Scientist: The target is a DUF4177 domain-containing protein from Bacillota, possibly just one domain of it. The site is made mostly of beta strands, and the binder is an 88-residue minibinder.

The target sequence is: MEIWEYKTIKFGTDGYLGGVVNTQKYEAQLNSLGADGWELVSVVSSNQHHGASREIVSVLKRTKLTQ

The starting binder is: SEQEVTVTAEGEEGRIRGAVTIILALIEMLEGFSDETKKKLILGALKPLFPKVSEKNKEKVAEIVVRKGKSIKKSELLKRLEEIVARQ

Computed backbone of the complex, before any changes:
């Protein structure tokens, strides 16, 4: 029997003034999740301000085998 | 500072209920995003959950979710997902 896990994460609203997403910190989080078997499925970012995104919303999945 | 929702899904019925949970969470997380951006992420989430469902039918669900946003009821979303799965 197939078991799926799905995870949604909203990342990057750190500052009082709607600060800019730290892409290195986001990448580190994705790599940590990848080490736990999570695969990025879909991702979107909010409005860019001078080339930078304020929020990133990600959907990830991983498969667990049962049986 | 991060919002996070995790679901575990077993079998087709579990995938349907998991999809409801994920979509409801995405509606909240995507507050303020454009309709096109919301549709893209919701559709991207549906693709691996329901690989045998036609892309057109998955797109119809994403459109309804974007149109209704927070007004969508859990029971309506559940019913619409059940309908497209039944047609696969």
């Amino acid at each position: 029997m197939e078991i799926w896990e799905y995870k949604t994460i909203k990342f990057g609203t750190d500052g009082y003034l709607g600060g800019v997403v730290n892409t290195q910190k986001y990448e580190a989080q994705l790599n940590s999740l990848g080490a736990d078997g999570w695969e990025l499925v879909s991702v979107v970012s909010s409005n860019q301000h001078h080339g930078a995104s304020r929020e990133i919303v990600s959907v990830l999945k991983r498969t667990k085998l049962t049986q | 500072s991060e919002q996070e929702v995790t679901v575990t899904a077993e079998g087709e019925e579990g995938r349907i209920r998991g999809a409801v949970t994920i979509i409801l969470a995405l509606i909240e997380m995507l507050e303020g995003f454009s309709d096109e951006t919301k549709k893209k992420l919701i559709l991207g989430a549906l693709k691996p959950l329901f690989p045998k469902v036609s892309e057109k039918n998955k797109e119809k669900v994403a459109e309804i979710v974007v149109r209704k946003g927070k007004s969508i009821k859990k029971s309506e979303l559940l019913k619409r997902l059940e309908e497209i799965v039944a047609r696969q």

How do they fit together?

Colleague: The binder's first strand pairs with the target's edge through backbone hydrogen bonds to target Trp4, Tyr6 and Thr8, and the preceding loop bonds to target Lys10. Two binder helices and the loop between them cover the sheet's face, including target Tyr6, Val44, Val57 and Val59. All structures and changes in binding here are predicted, not measured.

Scientist: Each step is compared with the parent, the best design so far. What happens with the binder substitutions E2D and V7R?

Colleague: The calculation strongly disfavors the pair. In the parent, binder Glu2 rests against target Phe11, while binder Val7 touches target Tyr6 and pairs with its backbone. The variant has no reliable predicted placement. Arginine may be too long and polar for valine's place, but the two effects cannot be separated.

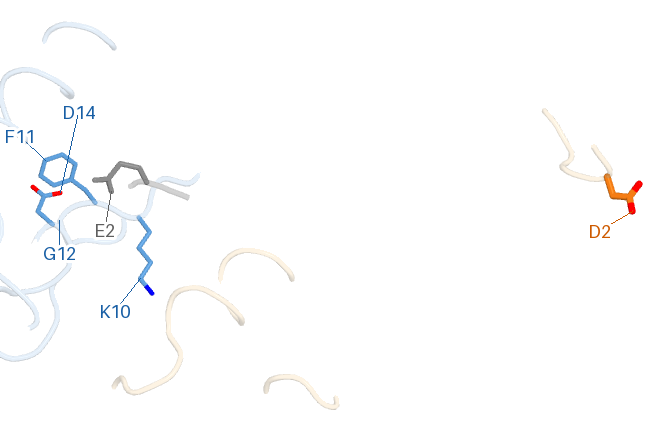
E2D, overlaid on the parent's pose near target Lys10 and Phe11, with the old side chain gray, the new one orange and target residues blue. The close-ups each come from a single predicted structure, whose polar contacts are dashed; the text follows the consensus of the predictions, so the two can differ.

Scientist: What about M29G with F33L?

Colleague: That is strongly disfavored too. Binder Met29, in the first helix, contacts target Thr8, Lys10 and Val57. Binder Phe33, in the following loop, covers target Val44, Ser45, Ser46, Glu55 and Val57. Both substitutions remove nonpolar surface, which may be why no dependable complex emerges.

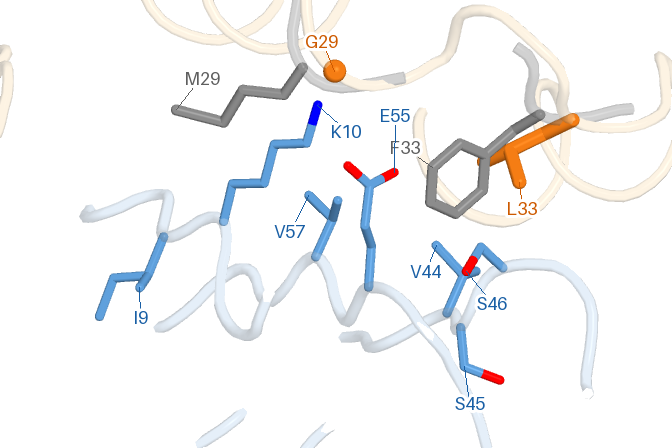
M29G and F33L, overlaid on the parent's pose near target Lys10, Val44 and Val57.

Scientist: And I22R by itself?

Colleague: It is disfavored by a wide margin. Ile22, in the binder's first helix, lies against target Tyr6 and Thr8. The arginine variant cannot be placed with confidence, plausibly because it would bury a charge where a compact hydrophobic group fits.

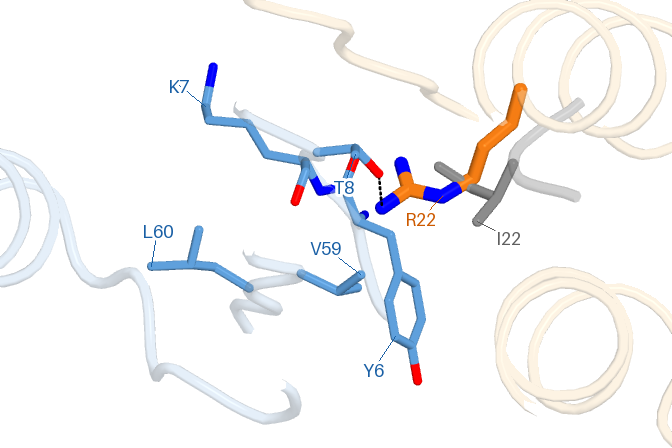
I22R beside target Tyr6, Thr8 and Val59.

Scientist: How do T37N and L49F fare?

Colleague: They are favored, and both enter the parent. In the binder's second helix, Asn37 keeps threonine's contact with target Val44 and adds a hydrogen bond to the backbone of target Ser45. Binder Phe49 meets target Tyr6, as leucine does. Elsewhere, binder Ala9 gains contact with target Tyr6, and binder Pro48 loses target Lys61. The amide's new bond is a plausible contributor, though neither substitution is isolated.

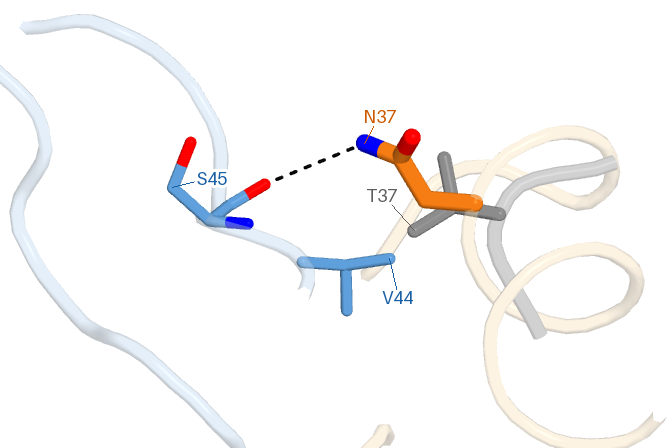
T37N with target Val44 and Ser45.

Scientist: What does F33L alone do to this parent?

Colleague: The calculation strongly disfavors it and gives no trustworthy arrangement. Leucine is still hydrophobic, so the target patch around Val44, Ser46 and Val57 seems to need the breadth of the aromatic ring. This substitution could account for the earlier paired result, leaving the effect of M29G unknown.

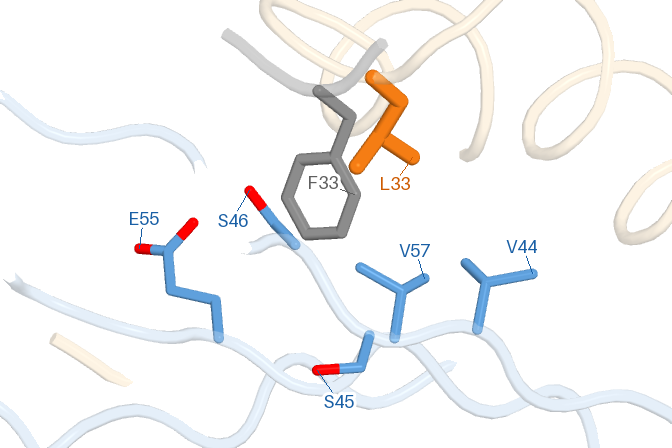
F33L among target Val44, Ser45, Ser46, Glu55 and Val57.

Scientist: How about V5E with M29A?

Colleague: This step is strongly disfavored. In the parent, binder Val5 pairs with the backbone of target Thr8, and binder Met29 reaches across target Thr8, Lys10 and Val57. The variant's placement is uncertain. Glutamate suits a strand less well than valine, and alanine lacks methionine's reach, so either could be responsible.

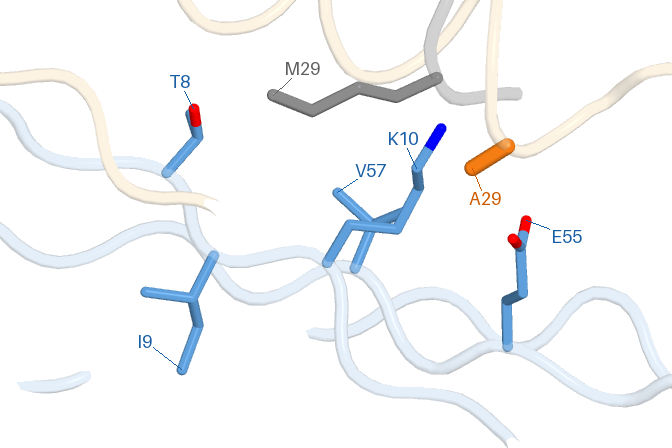
M29A near target Thr8, Lys10 and Val57.

Scientist: What comes of T8G in the binder's strand?

Colleague: It is heavily disfavored. Binder Thr8 leans on target Glu5, and with glycine there is no convincing docked structure. Besides deleting that side chain, glycine makes the backbone more flexible, which probably loosens the pairing strand.

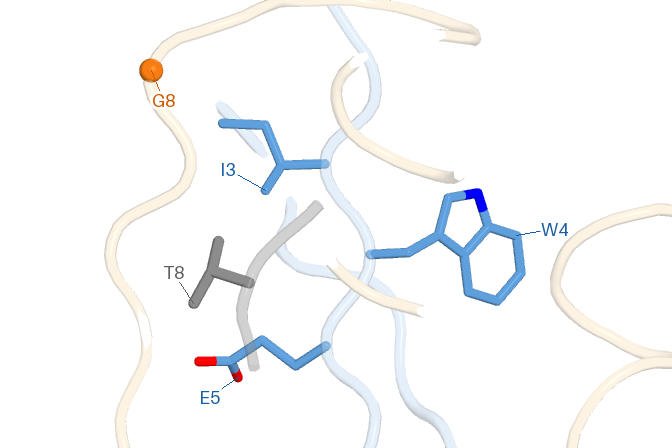
T8G, overlaid on the parent's pose beside target Ile3, Trp4 and Glu5.

Scientist: And T6I, on the same strand?

Colleague: The calculation disfavors it. Binder Thr6 hydrogen-bonds to target Lys7 and touches target Trp38, whereas isoleucine only rests against that lysine. Binder Val5 gains a hydrogen bond to target Thr8, apparently without compensating. Threonine and isoleucine are both beta-branched, so the missing hydroxyl is the likely cost.

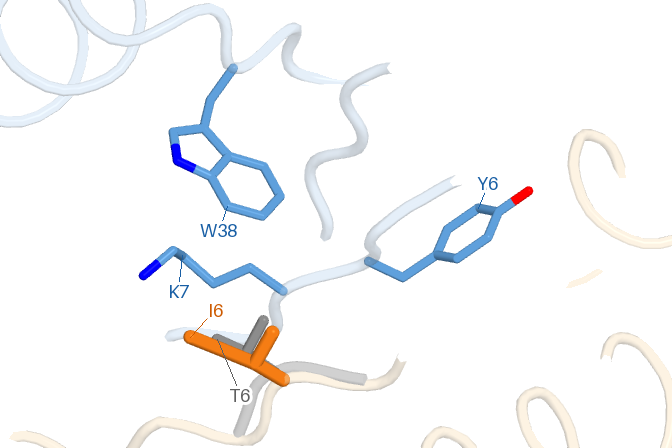
T6I with target Tyr6, Lys7 and Trp38.

Scientist: Where does M29Y with G32T land?

Colleague: It is disfavored. Binder Tyr29 still contacts target Thr8, Lys10 and Val57, but the hydrogen bond from this position's backbone to that lysine disappears. Binder Thr32 only grazes target Glu55, where glycine has no steady partner, and binder Thr6 loses target Trp38. The rigid ring may fit less well, or the loop may need glycine's flexibility.

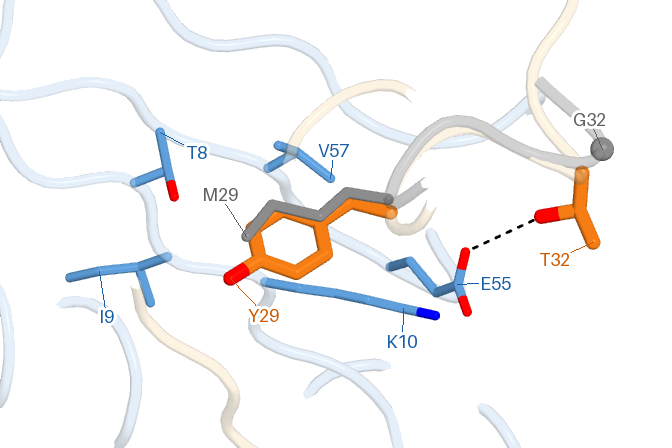
M29Y and G32T near target Thr8, Lys10, Glu55 and Val57.

Scientist: What about Q3N with F49M?

Colleague: The calculation favors them, so both carry forward. Binder Asn3 retains the backbone pairing with target Lys10, and binder Met49 stays against target Tyr6. Binder Pro48 regains target Lys61 while losing a backbone hydrogen bond to target Tyr6. These contacts do not clearly explain the gain or assign it to either substitution.

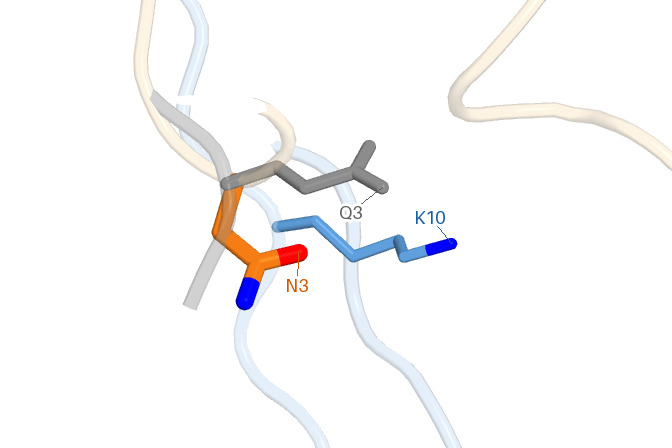
Q3N beside target Lys10.

Scientist: How does M49V compare with that parent?

Colleague: Valine is disfavored. Both side chains contact target Tyr6, so no lost partner explains it. Valine is shorter and, being beta-branched, less suited to a helix, which may make it a poorer support for the ring.

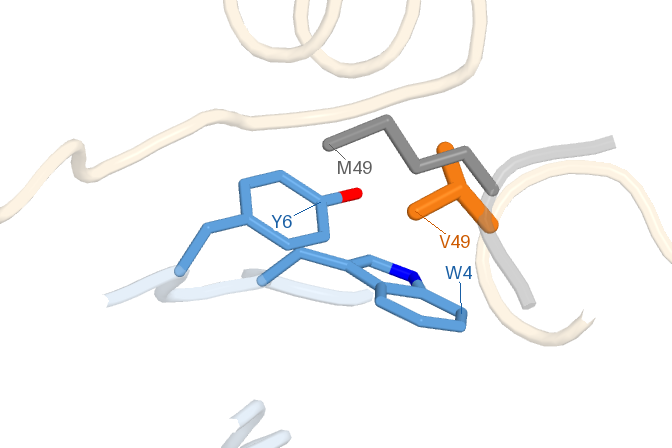
M49V near target Trp4 and Tyr6.

Scientist: And G11H together with F33Q?

Colleague: That combination is strongly disfavored. Binder Gly11 only brushes target Glu2, and histidine in that loop finds no lasting partner. Binder Gln33 keeps target Ser46 but gives up Val44, Ser45, Glu55 and Val57. A new hydrogen bond from binder Thr8 to target Glu5 does not rescue it. Given F33L, losing the ring is the likelier cause, though G11H may contribute.

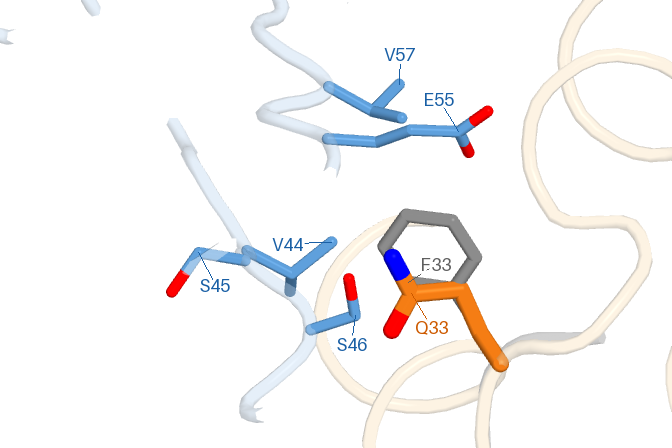
F33Q with target Val44, Ser46, Glu55 and Val57.

Scientist: What does A45W do?

Colleague: It comes out disfavored. Ala45, in the binder's second helix, sits against target Val59. Tryptophan keeps that contact and reaches target Tyr6, but binder Pro48 loses target Lys61. The bulky ring may nudge the helix out of place, so touching more of the target need not help.

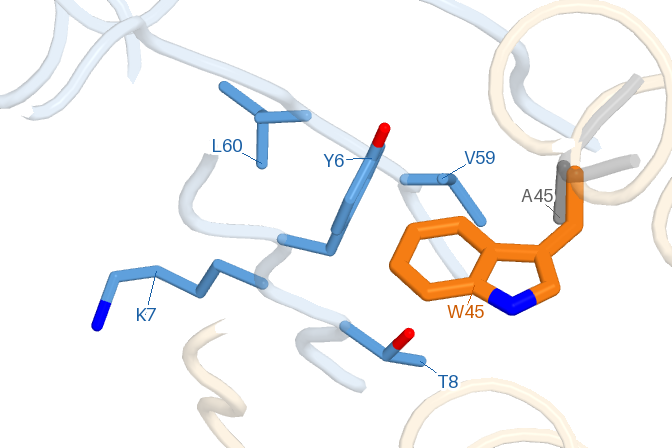
A45W beside target Tyr6 and Val59.

Scientist: And P48A, a turn along that helix?

Colleague: Alanine is favored and joins the parent. Binder Pro48 touches target Val41 and Lys61, while alanine keeps only the valine. Binder Thr8 also gains a hydrogen bond to target Glu5. Alanine supplies the backbone amide hydrogen that proline lacks, so a more regular helix may be part of the benefit.

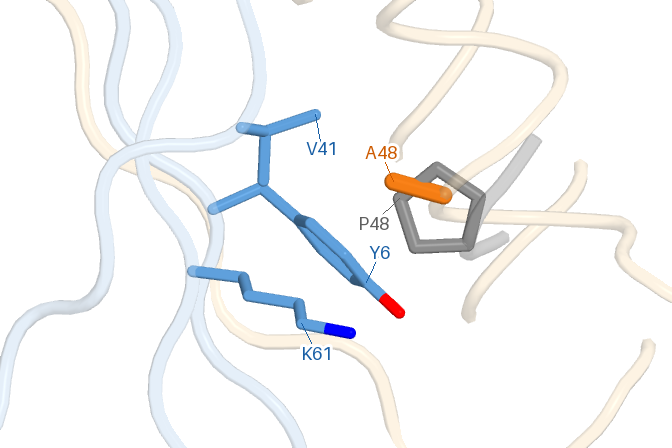
P48A near target Tyr6, Val41 and Lys61.

Scientist: What happens with M49F in this background?

Colleague: The calculation is essentially indifferent, so methionine stays. Either residue contacts target Tyr6, and binder Met29 loses a contact with target Ile9 at no evident cost. This hints that Q3N matters in the earlier pair, although the parent now differs.

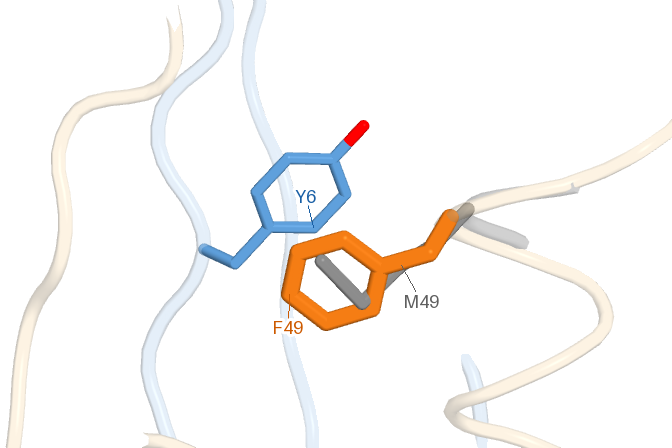
M49F against target Tyr6.

Scientist: How about R15L?

Colleague: It is about neutral, and the parent keeps arginine. From the binder's first helix, both side chains touch target Tyr6. That suggests the contact relies on arginine's hydrocarbon portion more than its charge.

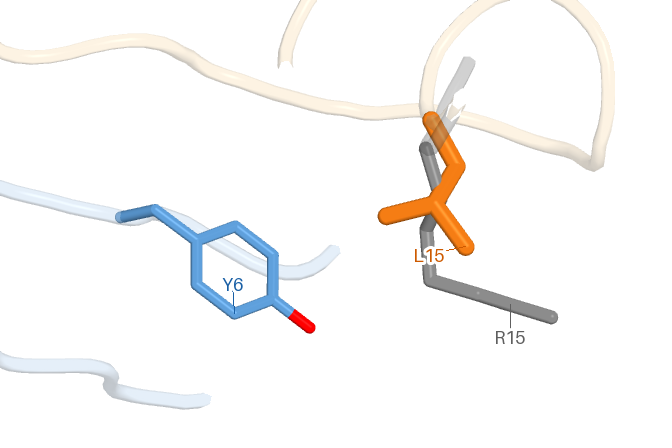
R15L beside target Tyr6.

Scientist: What is the result for V7I with L41F?

Colleague: The pair is disfavored. Binder Ile7 keeps the backbone bond to target Tyr6 but loses valine's packing there. Binder Phe41 retains leucine's contacts with target Ser42, Val43, Val44, Val57 and Val59, adding target Ser58 and a backbone hydrogen bond with target Ser42. Elsewhere, the binder's first helix gains contacts, while binder Glu4, Ala9 and Met29 lose packing against target Lys7, Tyr6 and Ile9, respectively. The added bulk may shift an already close fit, but neither substitution can be singled out.

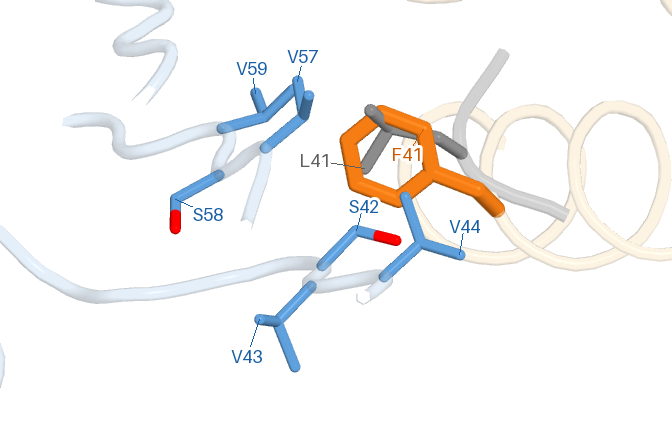
L41F among target Ser42, Val44, Val57, Ser58 and Val59.

Scientist: And N3E with M49F?

Colleague: They are neither favored nor disfavored, and the parent stands. Binder Glu3 preserves the bond to target Lys10, which uses backbone atoms and so may tolerate different side chains. Binder Phe49 still meets target Tyr6, and binder Met29 again loses target Ile9.

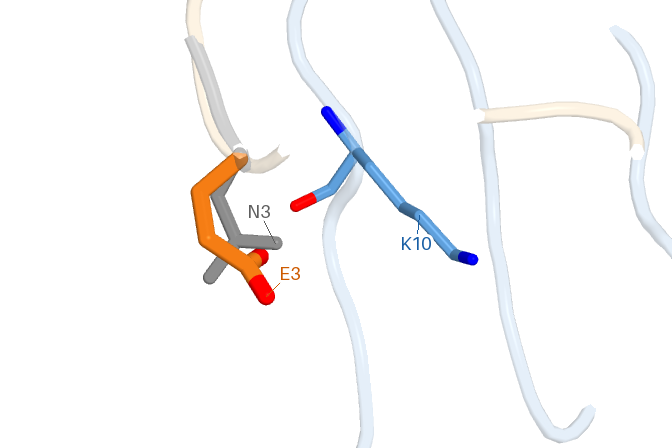
N3E next to target Lys10.

Scientist: Which design ranks best overall?

Colleague: The one carrying Q3N, T37N, P48A and L49M relative to the start. The calculation strongly favors it over the starting binder, and its interface is predicted with confidence.

Its sequence is: SENEVTVTAEGEEGRIRGAVTIILALIEMLEGFSDENKKKLILGALKAMFPKVSEKNKEKVAEIVVRKGKSIKKSELLKRLEEIVARQ

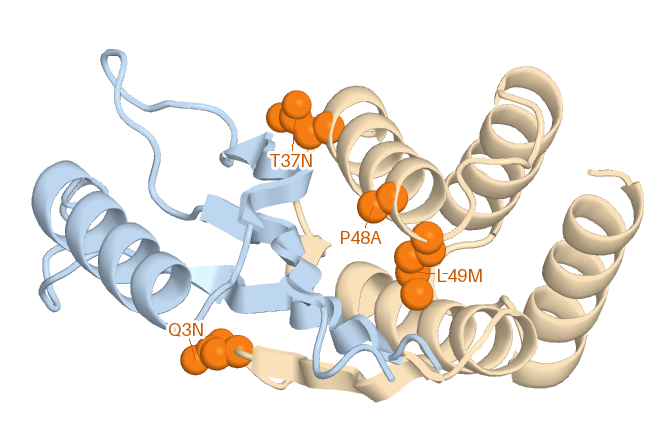
The final complex, with the target pale blue, the binder pale orange and side chains that differ from the start as orange spheres.

Scientist: So what does this target want from a binder?

Colleague: The predictions favor a well-formed strand along the target's edge, paired through the backbones of binder positions 3, 5, 7 and 9. They prefer binder Thr6 to isoleucine beside target Lys7, and binder Thr8 to glycine beside target Glu5. Across the sheet's face, they favor hydrophobic Ile22, aromatic Phe33 and small Ala45 on the binder, with alanine over proline at 48 and methionine or phenylalanine at 49 against target Tyr6.

Binder Val5, Val7, Met29 and Leu41 look worth keeping, as does Asn37 with its bond to the target's Ser45 backbone, though that evidence comes from paired substitutions. Binder position 3 accepts asparagine or glutamate, and position 15 arginine or leucine. The predictions argue against extra bulk at 45 and valine at 49, and most strongly against arginine at 22, glycine within the pairing strand and loss of the ring at 33.